Biochemist: What is the target, and where does the binder sit?

Structural biologist: It is an NADPH-dependent FMN reductase-like domain-containing protein from Bacteroidota. The binder, a nanobody, sits on a mostly helical surface that also includes a short stretch of strand and nearby loops.

Biochemist: The target sequence is: MSEIYTIVSGTNRPGSNTEKVARHYQQVLKSKNITPNFISLEGWKYVDKTPEFVQLESDMLVPATKFIFICPEYNGSIPGVLKLMFDISDYKKVWWGKKALLTGVATGRGGNLRGLEHLTSILHYLRVVVHPNKLPISLVHNLMHGSGDFHDAGTVKAIEMQVEEFIQF

The starting nanobody is: EVQLVESGGGLVQPGGSLTLSCAASGFDSSKNYMAWYRQAPGKKRELVAGIVPSGDIYYMDSVKGRFTISRDNAKNSVYLQMNSLRAEDTAVYYCATLIPEDGELHRVWGQGTLVTVSS

The predicted pose of the binder on its target:
Amino acid sequence: MSEIYTIVSGTNRPGSNTEKVARHYQQVLKSKNITPNFISLEGWKYVDKTPEFVQLESDMLVPATKFIFICPEYNGSIPGVLKLMFDISDYKKVWWGKKALLTGVATGRGGNLRGLEHLTSILHYLRVVVHPNKLPISLVHNLMHGSGDFHDAGTVKAIEMQVEEFIQF
Amino acid sequence: EVQLVESGGGLVQPGGSLTLSCAASGFDSSKNYMAWYRQAPGKKRELVAGIVPSGDIYYMDSVKGRFTISRDNAKNSVYLQMNSLRAEDTAVYYCATLIPEDGELHRVWGQGTLVTVSS
């Protein structure tokens, strides 16, 4: 059975470093002949399960076999909008038995360690198998051009290795 | 090609009724979220009503009890029955859907139909 990948850019902030990193993961997968689904939470302002979310769920969450979560750390945890996505989803149809790769994004030195562990705990409760290579990207603004392209070779290599490990997972 | 064509707009007195139609082509509207939005002059476009493939329906608070969204799958069409119309309902009404393309959902709009509520 073929794998269906869905990338989630887990912040509602427009123009975020999180989405720029998520687009990099999209390009890495495409370079390996994998076209993922891509979900941005940019501009998400509502707490209710909207009809738009129902369509997104049925087209991009339910069919996915593997998820890649790119998220920042807000106040020591994941962004509230990402938690809302988990809370309003049909959890059995969407999450049970799936696999996930996690990448944290931070402008600070802490690298999103607390946010990544909170996300791991949420996903484990939802019966998602989390890949052990959870990548915290600290000081992300120093590693990318204004365009969002990475210029740091070490970070590019770490992401490539992480993605290749996840493909085999 | 995915297309949405609205019709049924016009001038109506307060308290009157209109039925808007949206004819879809290039996709099966019964398998997609379908919605009506409206845009009054100088305002942002806002969701009025939506219907998902399961049949679940959404209405904005100010139209609940006055507007009814429905679909006719045989005609690949969606309707908005508007009753007890008020001056604040005056707007261009747009039909919309979400179409998957290259792994992302993209919103597709119709050209719009004008509803004017005036005495």

How should I read the results?

Structural biologist: Every structure and outcome here is a computed prediction about the interface, not a measurement. Numbering runs sequentially along each chain rather than by an antibody scheme. Each design is made from the best so far, the template, and compared with it.

Biochemist: What does L105F do in the nanobody's CDR3?

Structural biologist: L105 rests against the target's Q55, L56 and M60. The design is predicted to bind worse. Its placement is uncertain, but an aromatic ring may fit this largely hydrophobic patch less well than leucine.

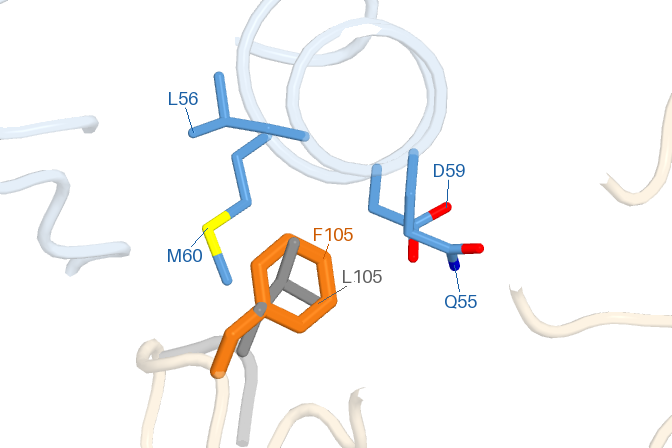
L105F beside target Q55, L56, D59 and M60, with the old side chain gray, the new one orange and target residues blue. The close-ups each come from a single predicted structure, whose polar contacts are dashed; the text goes by what most predictions agree on, which may be fewer bonds.

Biochemist: And L98R, in the same loop?

Structural biologist: L98 lies against target E52 and Q55. Predicted binding is about the same, so the template stays. Arginine still touches E52, without a salt bridge, and its backbone hydrogen-bonds to Q55. Elsewhere, binder E104 gains a hydrogen bond to target Q26 while binder D102 loses its salt bridge to target K30, changes that may cancel.

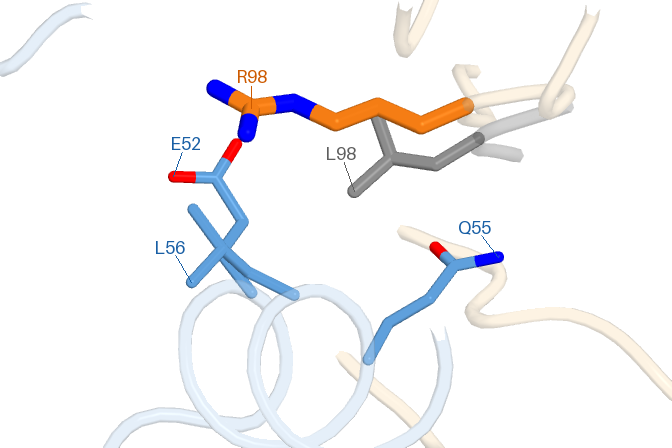
L98R with target E52, Q55 and L56.

Biochemist: What about reversing a charge with R107D?

Structural biologist: R107, in CDR3, forms a salt bridge with target E52. The mutation brings a large predicted loss. No reliable binding arrangement emerges, but aspartate probably replaces attraction to E52 with repulsion.

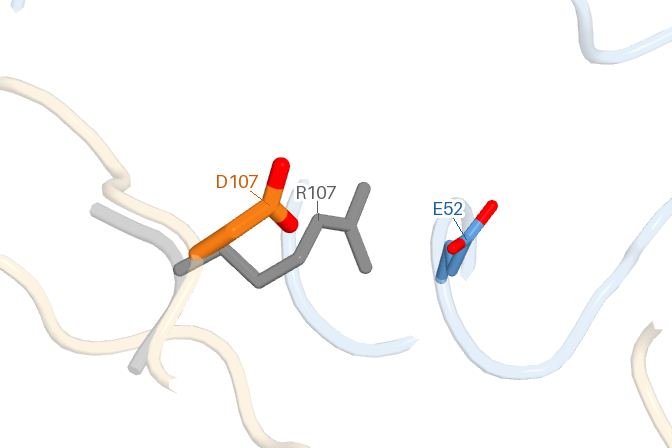
R107D with target E52.

Biochemist: How does D102Y fare?

Structural biologist: D102 is the CDR3 partner of target K30, and this design is predicted to bind worse. Its contacts are unsettled, though neutral tyrosine cannot supply the salt bridge, which likely matters.

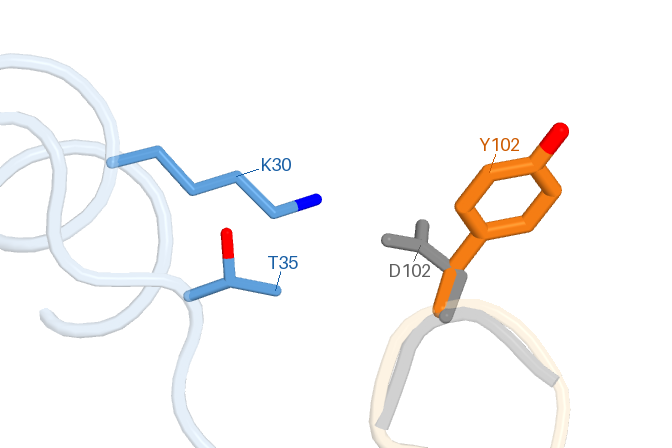
D102Y with target K30 and T35.

Biochemist: And G103S, next door?

Structural biologist: G103 makes a backbone-to-backbone hydrogen bond with F38 in the target's strand. Serine gives a predicted loss, with no dependable picture of the complex. Glycine may permit a close approach or backbone shape that even a small side chain hinders.

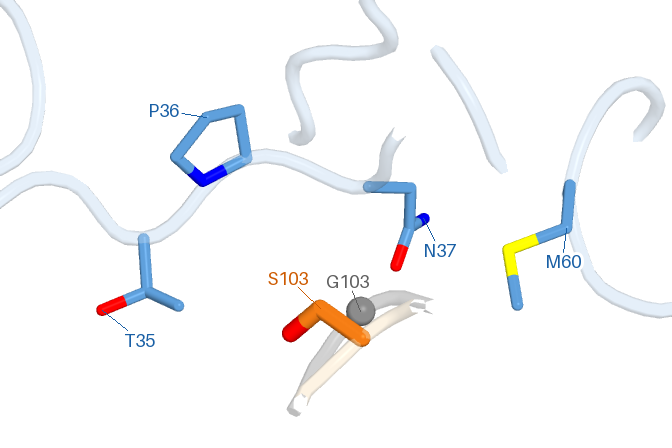
G103S with target T35, P36, N37 and M60.

Biochemist: What happens in CDR1 with Y33D?

Structural biologist: Y33 lies against target P51, E52 and Q55, and its backbone hydrogen-bonds to Q55. The design is predicted to bind far worse. Where it sits is unclear, but a negative charge near E52 is a plausible cause.

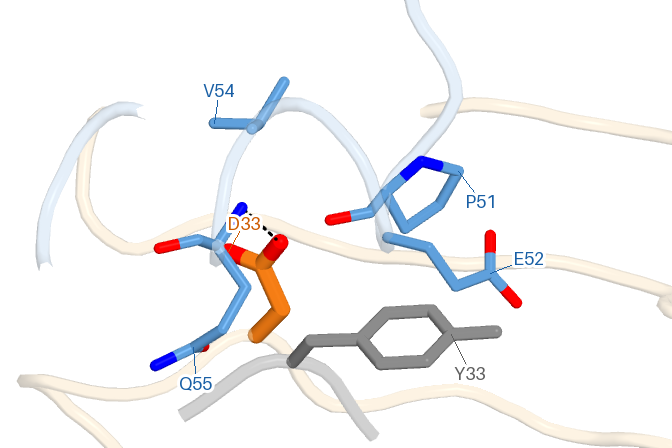
Y33D with target P51, E52, V54 and Q55.

Biochemist: Back in CDR3, what about L105D?

Structural biologist: The leucine contacts target Q55, L56 and M60, and this replacement causes a large predicted loss. The new contacts cannot be assigned. Aspartate presumably gives up hydrophobic packing while bringing a negative charge near target D59.

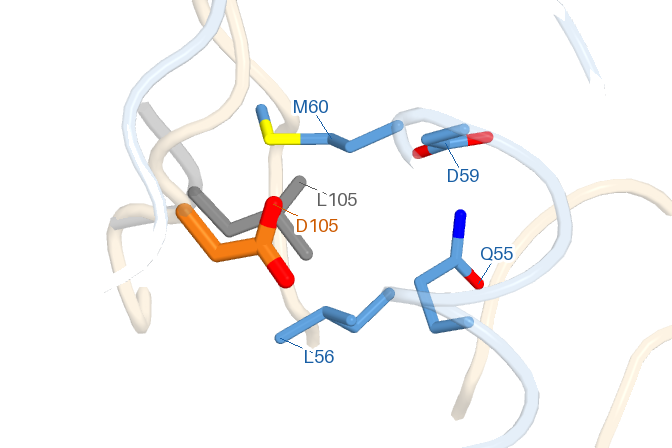
L105D laid onto the template's pose, with target Q55, L56, D59 and M60.

Biochemist: What does D102I do?

Structural biologist: It removes the aspartate paired with target K30, and the design is predicted to bind far worse. The complex is again poorly defined. Both uncharged replacements lose ground, suggesting that the charge matters, though the contacts don't explain why isoleucine costs more than tyrosine.

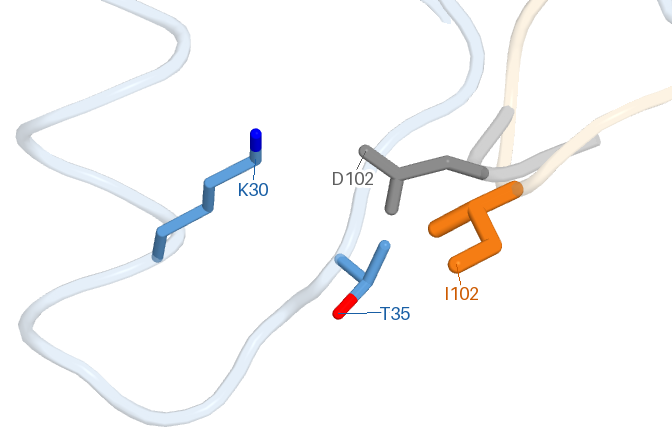
D102I with target K30 and T35.

Biochemist: And E104D, which keeps the charge?

Structural biologist: E104, in CDR3, forms a salt bridge with target R23 and leans on F38. The predicted loss is large, and no trustworthy placement emerges. Aspartate is one methylene shorter, so it may be unable to reach R23 while also packing against F38.

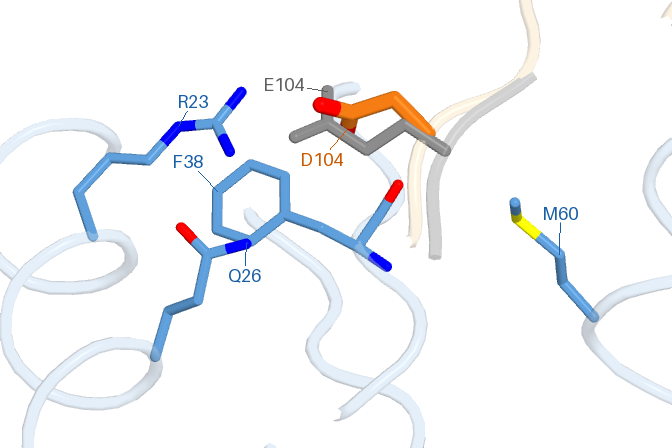
E104D with target R23, Q26, F38 and M60.

Biochemist: What about P100K?

Structural biologist: P100, also in CDR3, only grazes target D59. This design is predicted to bind far better and becomes the template. K100 hydrogen-bonds to target N37 and the backbone of D59, and binder E104 gains a hydrogen bond to target Q26. Lysine's length and amino group probably let it reach polar partners that proline cannot. The Q26 bond also appears with L98R, without a net gain, so it is a less persuasive explanation.

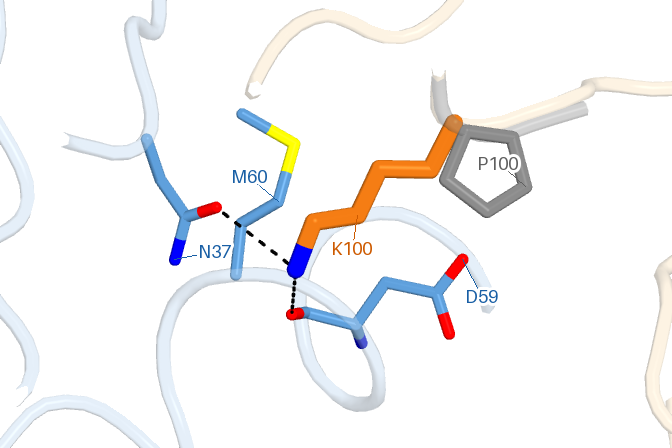
P100K with target N37, D59 and M60.

Biochemist: With K100 in place, what does Y33S do?

Structural biologist: It removes the ring lying against target P51, E52 and Q55. The result is a predicted gain, and S33 joins the template. Serine still touches P51, keeps the backbone hydrogen bond to Q55 and adds a hydrogen bond to P51's backbone. Binder N32 now meets target Q55, and binder K100 meets target M60. A small, neutral side chain may let the surfaces settle closer.

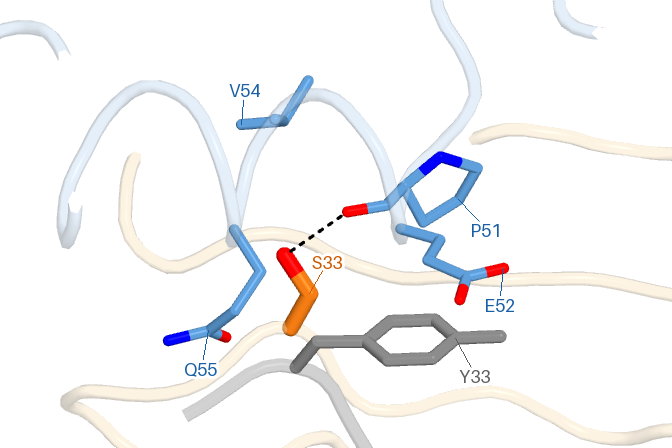
Y33S with target P51, E52, V54 and Q55.

Biochemist: And I57T, in CDR2?

Structural biologist: I57 has no consistent contact with the target. Predicted binding is essentially unchanged, so the template keeps isoleucine. Threonine finds no lasting partner either, which probably explains the indifference.

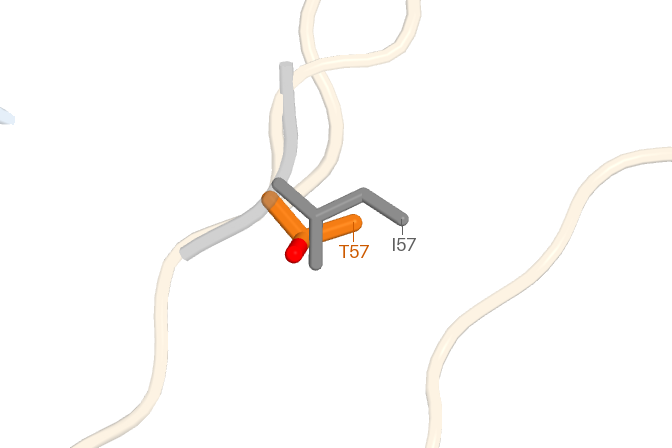
I57T, with no target residue near enough to draw.

Biochemist: How does S33R fare?

Structural biologist: S33 touches target P51 and makes the hydrogen bonds to P51 and Q55. Arginine is predicted to bind far worse, so serine stays. R33 contacts P51, E52 and Q55, keeps the backbone bond to Q55 and even forms a salt bridge with E52. However, the hydrogen bond to P51 disappears, as does binder N32's contact with Q55. Accommodating a bulky, charged group may cost more than the bridge returns. Together with Y33D, this suggests that neither charge suits the position.

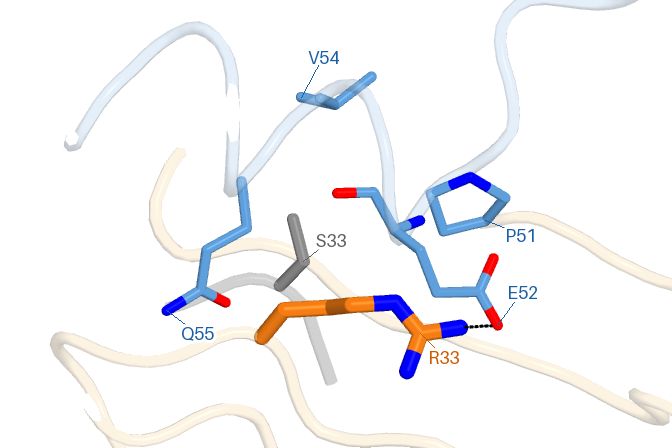
S33R with target P51, E52, V54 and Q55.

Biochemist: What about L105Y?

Structural biologist: In this template, L105 rests on target L56 and M60. Tyrosine gives a predicted loss and is not kept. It touches Q55, D59 and M60 and hydrogen-bonds to D59, but leaves L56. Binder K100 trades its bond to D59's backbone for a salt bridge with that residue, while binder N32 and L98 stop packing against Q55. As with phenylalanine, the ring probably fits poorly, here disturbing its neighbours.

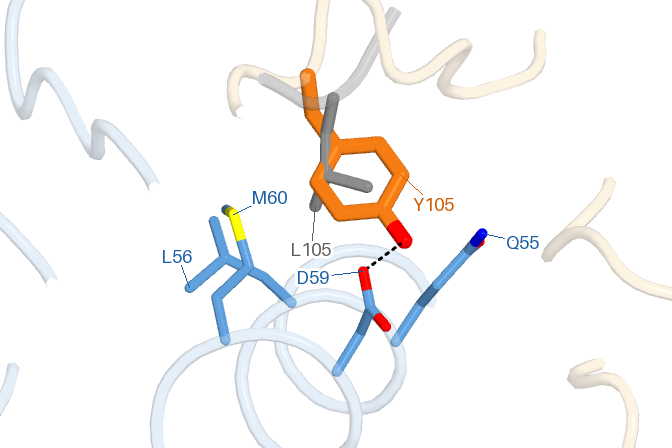
L105Y with target Q55, L56, D59 and M60.

Biochemist: And R107K?

Structural biologist: R107 still pairs with target E52. The lysine design is predicted to bind better and becomes the template. The salt bridge remains, and the backbone of binder L98 gains a hydrogen bond to target Q55. Lysine's smaller charged end may let the loop adjust, although the contacts only partly explain the gain.

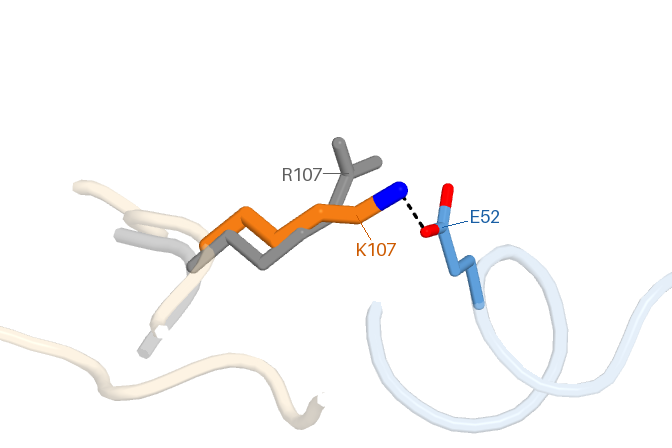
R107K with target E52.

Biochemist: Which design comes out best overall?

Structural biologist: Y33S+P100K+R107K, which is predicted to bind far better than the start and has a confidently modelled interface. Its sequence is: EVQLVESGGGLVQPGGSLTLSCAASGFDSSKNSMAWYRQAPGKKRELVAGIVPSGDIYYMDSVKGRFTISRDNAKNSVYLQMNSLRAEDTAVYYCATLIKEDGELHKVWGQGTLVTVSS

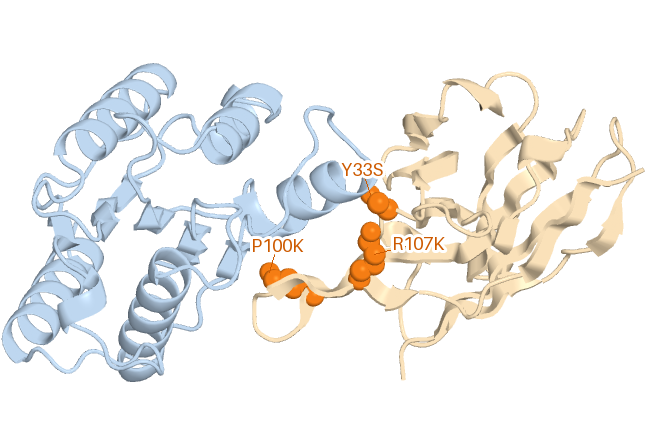
The final complex, with the target pale blue, the binder pale orange and the side chains of Y33S+P100K+R107K as orange spheres.

Biochemist: So what does this target want from a binder?

Structural biologist: The predictions favor an interface led by CDR3, with matched charges and well-fitted side chains. That means aspartate at binder 102 for target K30, glutamate's reach at 104 for R23, and a positive charge at 107 for E52, preferably lysine. They also favor glycine at 103 against the F38 backbone, leucine at 105 on L56 and M60, and lysine at 100 reaching N37 and the D59 backbone.

Around target P51 and Q55, they favor small, neutral serine at binder 33. Binder L98 packs nearby and tolerates arginine, while position 57 tolerates threonine. Binder Y37 hydrogen-bonds to target E52, and binder V52 and Y58 rest on P51, but their preferences are untested. So is the effect of binder K44 lying near the like-charged target K45.

The changes to avoid are aspartate at 33, 105 or 107, arginine at 33, aromatic rings at 105, uncharged replacements at 102, a shorter acid at 104 and a side chain at 103. An added salt bridge or hydrogen bond does not ensure a predicted gain, so judge it alongside the neighbouring contacts it displaces.